A tryptophan, lying between a histidine and a phenylalanine just before a short loop, is the most distinctive residue of the site examined here on phosphomannose isomerase from Raoultella terrigena. A nanobody was varied against this surface, each variant being compared with its parent, the best design up to that point. All structures and binding effects described below were computed rather than measured.

Target sequence: MPKAKAGGRSARACTSASFIETRRHWFSAPVTHHTHGGVNVLNLVEGAEAVVDSPSGAFAPFNVRYAETFIIPAAVGEYRISPSGQGIGQQLATIKAWVRG

Starting nanobody: EVQLLESGGGLVQPGGSLRLSCAASGRSLSEYWVGWFRQAPGKGREFVATIDRDGSTTYYGDSVKGRFTISRDNSKNTAYLQMNSLRAEDTAVYYCAAVEEVSEDDTEKPPPYYWGQGTQVTVSS

Modelled complex:
Amino acid sequence: MPKAKAGGRSARACTSASFIETRRHWFSAPVTHHTHGGVNVLNLVEGAEAVVDSPSGAFAPFNVRYAETFIIPAAVGEYRISPSGQGIGQQLATIKAWVRG
Amino acid sequence: EVQLLESGGGLVQPGGSLRLSCAASGRSLSEYWVGWFRQAPGKGREFVATIDRDGSTTYYGDSVKGRFTISRDNSKNTAYLQMNSLRAEDTAVYYCAAVEEVSEDDTEKPPPYYWGQGTQVTVSS
């Protein structure tokens, strides 16, 4: 699992090779995410528990615990990650990975 | 920027009920998730309940599930905590808090929590 890095760079001037990009998101409040047309793979790397839901109803809400990895299919579009359970009141973090072209 | 004022605390017997209110001013509460937290003497702050901006999604701490209900009335700029089947261990200062939902582009600058001053709940025979 690559570590998140501040100010990650895209390979916009490179060949057509696909690149895995990662970003660490710290949150203590609900966070809206979007797939942006590609699969998103996320790992809860800080904090005890969060809930992932779909405001549009694309999937049933599910909980994730510390160190768990989850996948959001590209077609989902908008999804939300919120502190839940023992994670509420903590500063949480996910590492999100996706393919950027 | 949003200001919060809790009310409805007091002394109540075990098994009794109270309803706490969290009245907001300065900004519309409809822009915020609202949460209730409590702090008993000599203990850290404990999460009680939270509700999203339109009230469609609620979450509760394990110690209060089935006994407490969070709600909101955005037309009155107020959130509520209905507390039933109260126990001595529910004795605490209860705080409401409001926080904005953010986007993935904003997560490196977490939004501030806005806190009320608290209201005392004492459950005692």

Both chains are numbered sequentially, without an antibody numbering scheme. In the starting model, CDR3 lay along the target, with nanobody V102 and E104 hydrogen-bonded to the backbone of target T32. Nanobody W33 rested on target P30, and F47 and Y59 on target I88.

## T57S/E101L

T57S/E101L was predicted to underperform the parent by a wide margin. In the parent, T57 of CDR2 had no lasting contact, and E101 of CDR3 only grazed target P30. The variant could not be placed reliably, and these sparse contacts did not explain why.

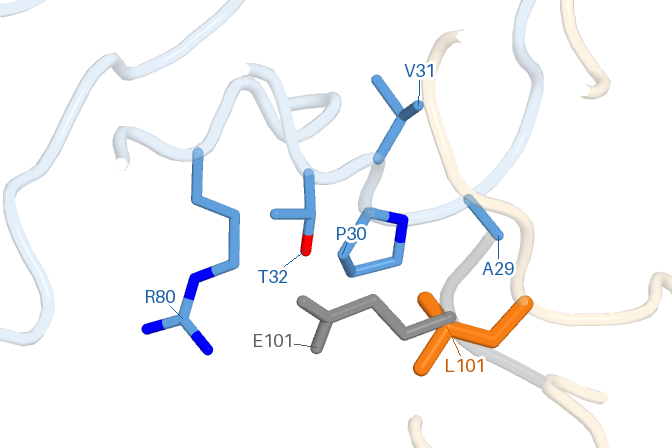
E101L near target P30, T32 and R80, with the old side chain in gray, the new one in orange and target residues in blue. The close-ups each come from a single predicted structure, whose polar contacts are dashed; some don't hold up in repeat predictions, and the text doesn't count them.

## D105T/Y113G

With D105T/Y113G, predicted binding weakened greatly. Of these CDR3 residues, D105 had made no stable contact, whereas Y113 had lain against target S28. No dependable pose emerged. Glycine removes the ring and loosens the backbone, a plausible cost, although the lost aspartate may also have mattered.

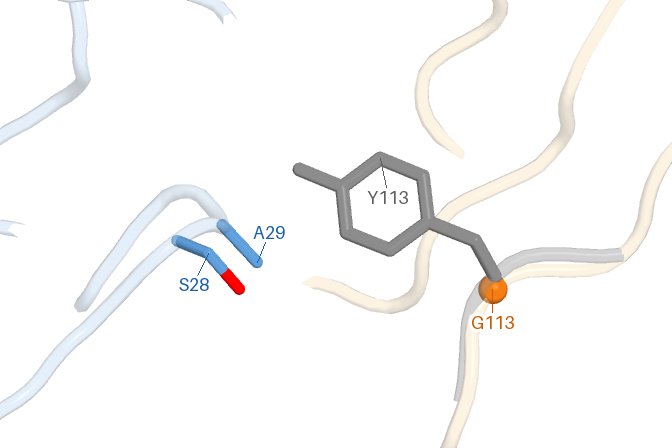
Y113G beside target S28 and A29, with the variant laid onto the earlier design's pose.

## V102H/Y113H

The computed consequence of V102H/Y113H was much weaker binding. Nanobody V102 had packed against target V31 while pairing with the T32 backbone, and Y113 had covered target S28. Histidine is bulkier and more polar than valine and shorter than tyrosine, so either substitution could have unsettled the complex, whose geometry became uncertain.

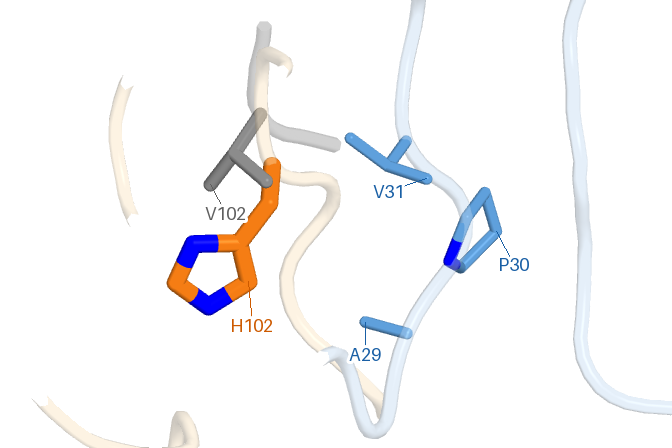
V102H near target A29, P30 and V31.

## Y59A/V102D

Versus the parent, Y59A/V102D was probably a far weaker binder, and it had no credible pose. Alanine removed the CDR2 ring that had rested on target I88, while aspartate put a charge where valine had met target V31. Both may have sacrificed hydrophobic contact.

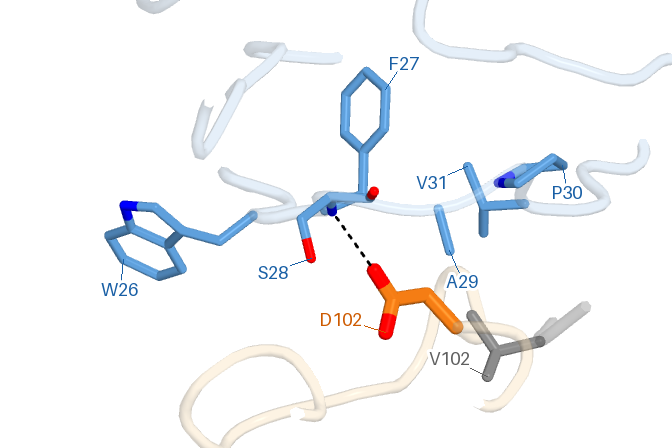
V102D alongside the target stretch from W26 to V31.

## T50S/E104N

T50S/E104N fell far below the parent in the predictions. T50 of CDR2 had only brushed target I88, but E104 had contacted target H25, T32, H33 and H36 and formed a salt bridge with K96. The variant's placement was unresolved. Asparagine, shorter and neutral, cannot form that bridge and was the likelier cause, though it was not tested alone.

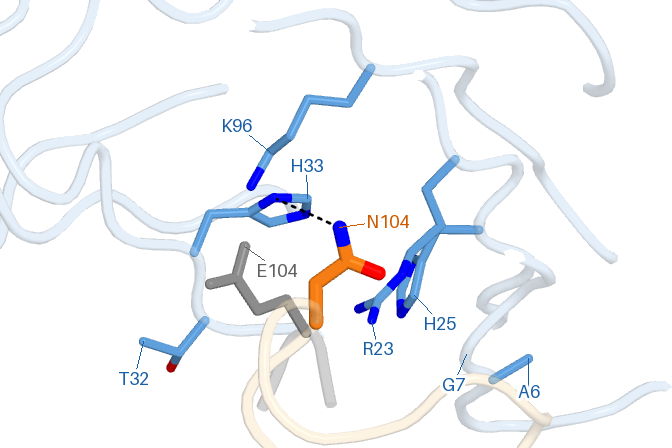
E104N among target H25, T32, H33 and K96.

## E108N/K109P

With E108N/K109P, modelled binding improved greatly, and this variant became the parent. E108 had skimmed target R23, R24 and W26, while K109, and both new residues, lacked steady contacts.

The gains lay elsewhere. Nanobody T57 hydrogen-bonded to target R80, Y59 did so to target D53, and E104 packed on target H25. Meanwhile V102 lost its packing on target V31, E104 its bond to H36, and T107 its contact with H25. Proline restricts the backbone, so the pair may have acted by reshaping CDR3.

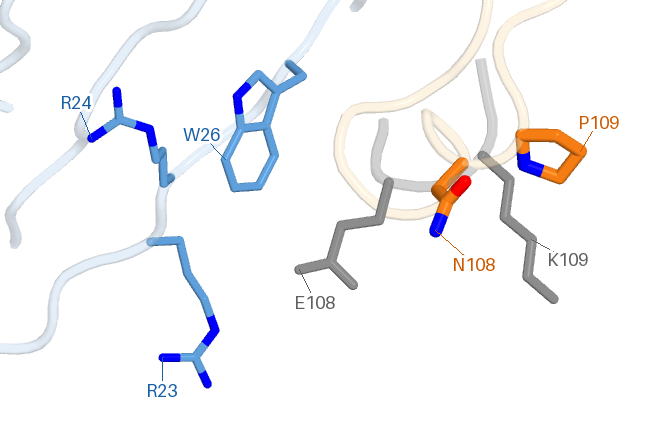
E108N/K109P near target R23, R24 and W26.

## Y59V/P111L

Y59V/P111L was expected to weaken binding severely. In the new parent, Y59 lay against target V51 and P61 and bonded to D53, while P111 of CDR3 sat on target A29. No trustworthy pose remained. Valine lacks tyrosine's reach and hydroxyl, and leucine may have been too large beside A29.

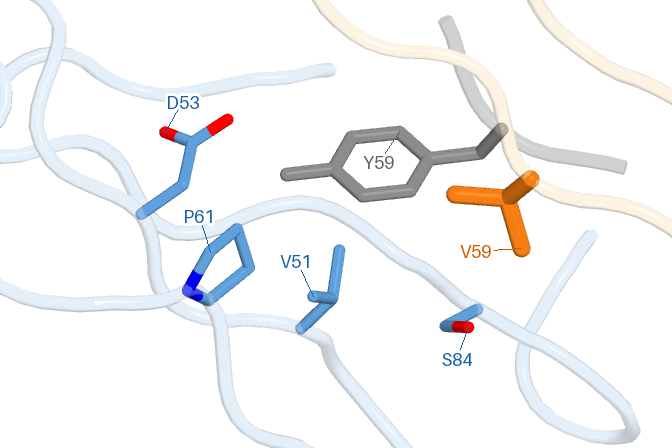
Y59V facing target V51, D53 and P61.

## D52E/Y113F

Against the parent, D52E/Y113F was probably a much poorer binder, with no settled position on the target. D52 of CDR2 had formed a salt bridge with target R80, and Y113 had both packed on target S28 and hydrogen-bonded to its backbone. Both substitutions were conservative, suggesting that the aspartate's length, the tyrosine's hydroxyl or both mattered.

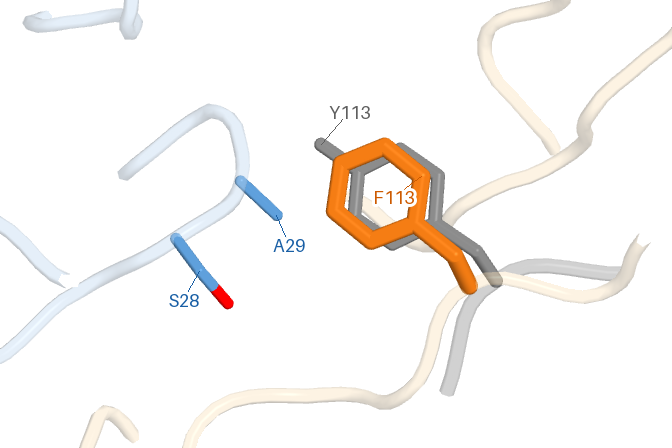
Y113F beside target S28 and A29.

## W33Y/E101D

W33Y/E101D was computed to trail the parent badly. W33 of CDR1 had packed against target P30 and R80. E101 had touched P30, hydrogen-bonded to target T32 and paired with R80, despite the like charge of target E78 nearby. The variant could not be positioned with confidence, perhaps because a smaller ring and a shorter acid no longer spanned these partners.

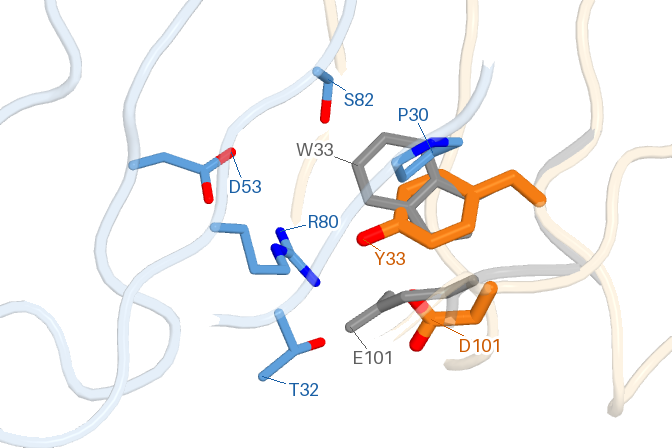
W33Y/E101D near target P30, T32 and R80, with the variant laid onto the earlier design's pose.

## V99Y/Y113E

With V99Y/Y113E, predicted binding dropped sharply and the pose became ambiguous. V99 of CDR3 had rested on target A29, where tyrosine may have crowded the loop. Glutamate at 113 removed the ring and hydroxyl that had engaged target S28.

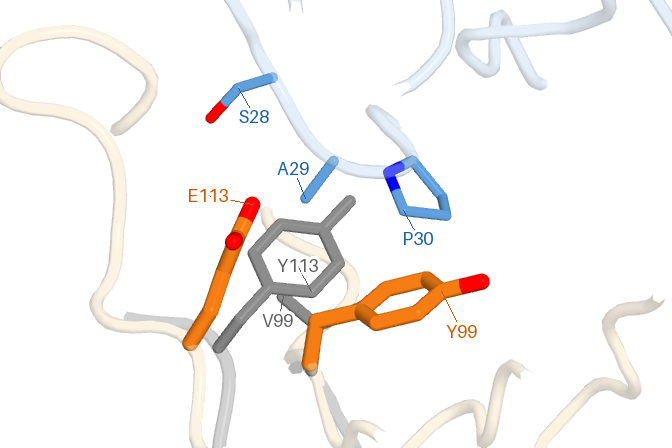
V99Y/Y113E around target S28, A29 and P30.

## S28P/T57S

The modelled consequence of S28P/T57S was stronger binding, and both substitutions were carried forward. Nanobody position 28, in CDR1, made no lasting contact as either residue, and S57 kept the hydrogen bond to target R80. W33 gained packing on target S82, and V102 returned to target V31. Proline may have steadied CDR1, though its share could not be separated. The tolerance of serine here pointed to E101L as the likelier fault in the first variant.

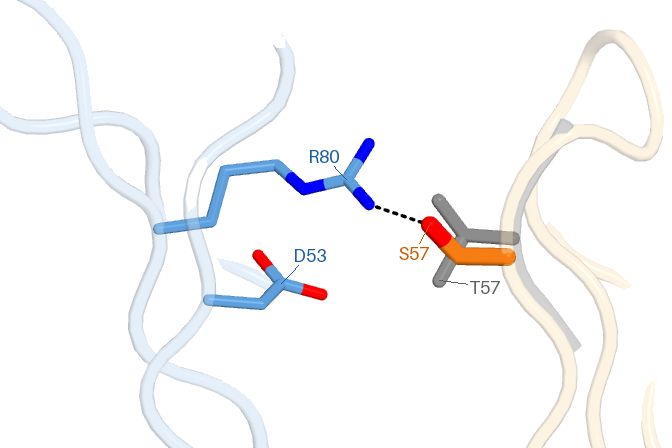
T57S near target D53 and R80.

## V102I/T107S

Relative to the parent, V102I/T107S was probably the weaker binder. I102 retained valine's backbone bonds to target P30 and T32 and its packing on V31. S107, however, gave up threonine's contact with V31 and merely grazed target G7, while Y113 lost its packing on target S28. The cost may have come from that lost packing or from isoleucine's extra bulk.

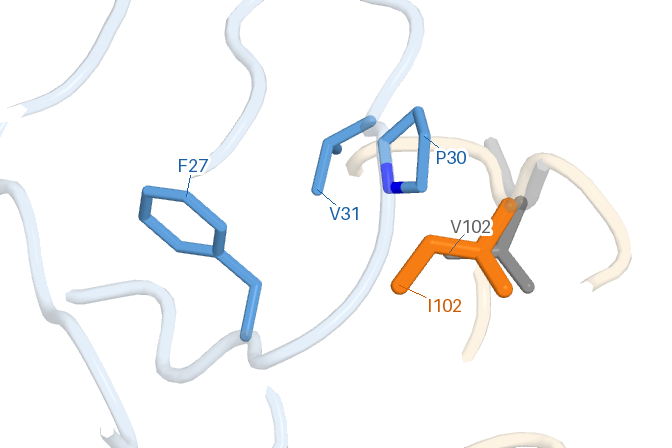
V102I beside target F27, P30 and V31.

## S56G/T107A/P110D

S56G/T107A/P110D roughly matched the parent in the predictions and was not adopted. Position 56 of CDR2 remained without stable contact. A107 left target V31 and only brushed target A6, while D110 hydrogen-bonded to target S28, which proline had scarcely reached. The loss and the gain may have cancelled.

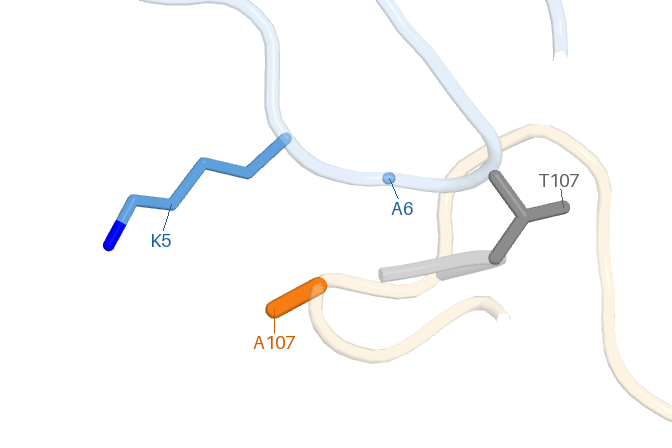
T107A near target K5 and A6, with the old binder laid onto the new pose.

## Y59F/P110I/P111L

With Y59F/P110I/P111L, computed binding weakened greatly. F59 still packed on target V51, D53 and P61 but could not hydrogen-bond to D53. I110 gained packing on target F27, S28 and Q91, whereas L111 kept only a glancing contact with S28 and A29. Nanobody T107 and Y113 lost their packing on target V31 and S28, respectively. Neither the new hydrophobic contacts nor the separation of E101 from target E78 appeared to compensate.

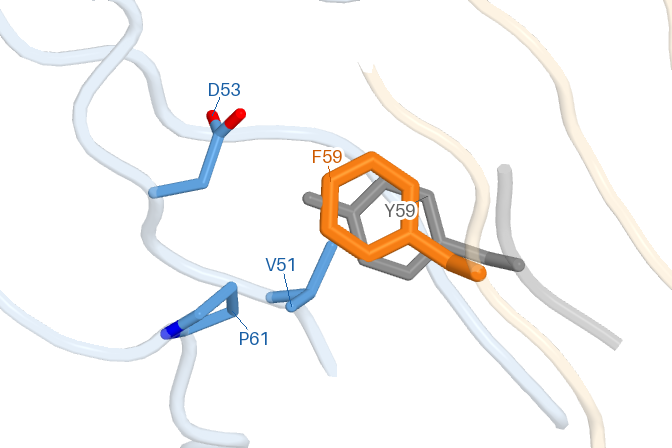
Y59F against target V51, D53 and P61.

## T107A/P110D/P111V

T107A/P110D/P111V was predicted to strengthen binding and became the parent. A107 packed on target H25 as well as V31, D110 only skimmed target S28, and V111 kept proline's contact with target A29. Nanobody N108 now paired with the backbone of target W26, while P109 packed on W26 and made a backbone hydrogen bond to S28. V102 lost its packing on V31.

Because T107A/P110D had brought no gain alongside S56G, valine may have helped seat the loop, although the omission of S56G also distinguished the two variants.

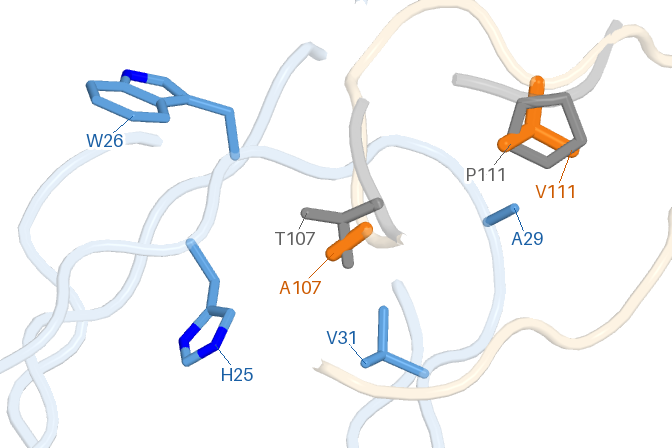
T107A and P111V with target H25, W26, A29 and V31.

## E100R/S103V

Versus this parent, E100R/S103V was probably a far weaker binder. Before and after substitution, CDR3 position 100 only grazed target A29 and P30, and position 103 target V31 and T32. V102 regained V31, but E104 lost a hydrogen bond to the target H34 backbone and A107 left target H25. The charge reversal or the added branching may have disturbed the loop, as direct contacts explained little.

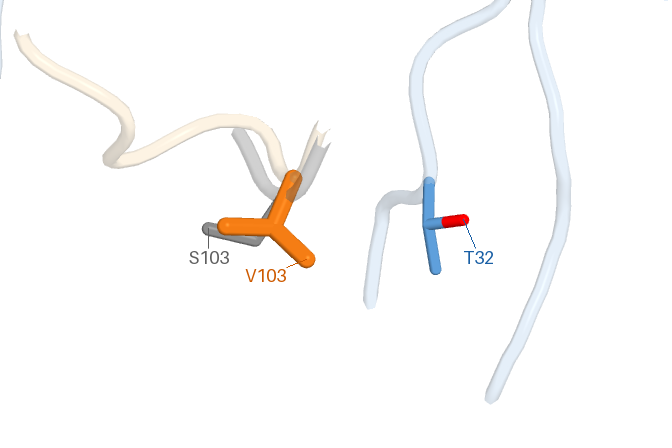
S103V beside target T32.

## N108D/P109K

N108D/P109K was predicted to underperform the parent. D108 preserved the backbone pairing with target W26 and added a hydrogen bond to that backbone, and V102 again met target V31. K109, however, lost proline's packing on target W26 and Q91 and its bond to S28, which probably outweighed those gains.

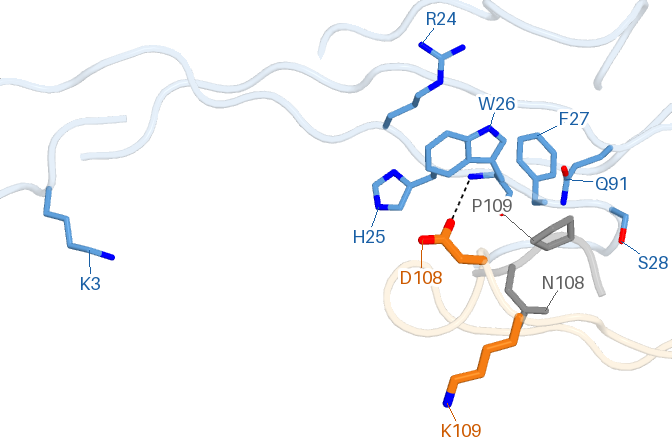
N108D/P109K near target W26, S28 and Q91.

## What the predictions favor

The best design carried S28P/T57S/T107A/E108N/K109P/P110D/P111V. Its interface was modelled with confidence, and it was predicted to bind far better than the starting nanobody.

Final nanobody: EVQLLESGGGLVQPGGSLRLSCAASGRPLSEYWVGWFRQAPGKGREFVATIDRDGSSTYYGDSVKGRFTISRDNSKNTAYLQMNSLRAEDTAVYYCAAVEEVSEDDANPDVPYYWGQGTQVTVSS

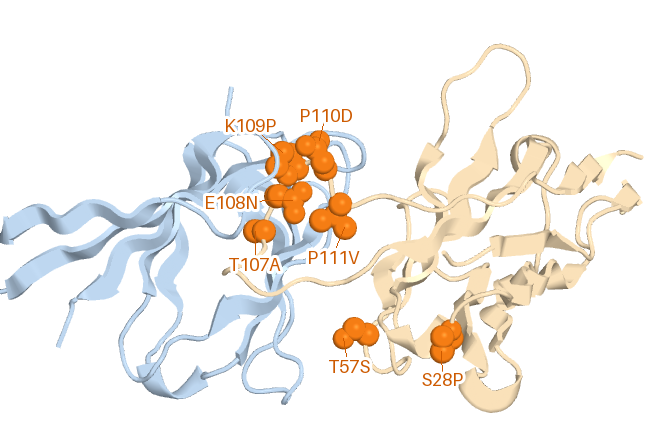
The final complex, with the target in pale blue, the binder in pale orange and side chains that differ from the start as orange spheres.

The predictions favored a CDR3 that followed the target from H25 to H34, anchored by backbone hydrogen bonds from nanobody positions 102, 104, 108 and 109. Compact side chains suited this stretch: valine at 99, 102 and 111, alanine at 107, and proline at 109 against target W26. Tyrosine at 113 offered both a ring and a hydroxyl to target S28.

The target's basic residues were met by acids, R80 by nanobody D52 and E101, K96 by E104 and R23 by D105. Nanobody W33 and the hydroxyl of S57 completed the setting of R80. Y59 supplied packing and a hydrogen bond at target D53, while framework F37 and F47 covered target I88.

The changes to avoid, on these predictions, were resizing or neutralizing those acids, replacing either tyrosine, enlarging the residues facing target A29 and V31, and combining E100R with S103V. Because substitutions were always tested together, these preferences remain inferences, and an added contact alone was a poor guide to predicted improvement.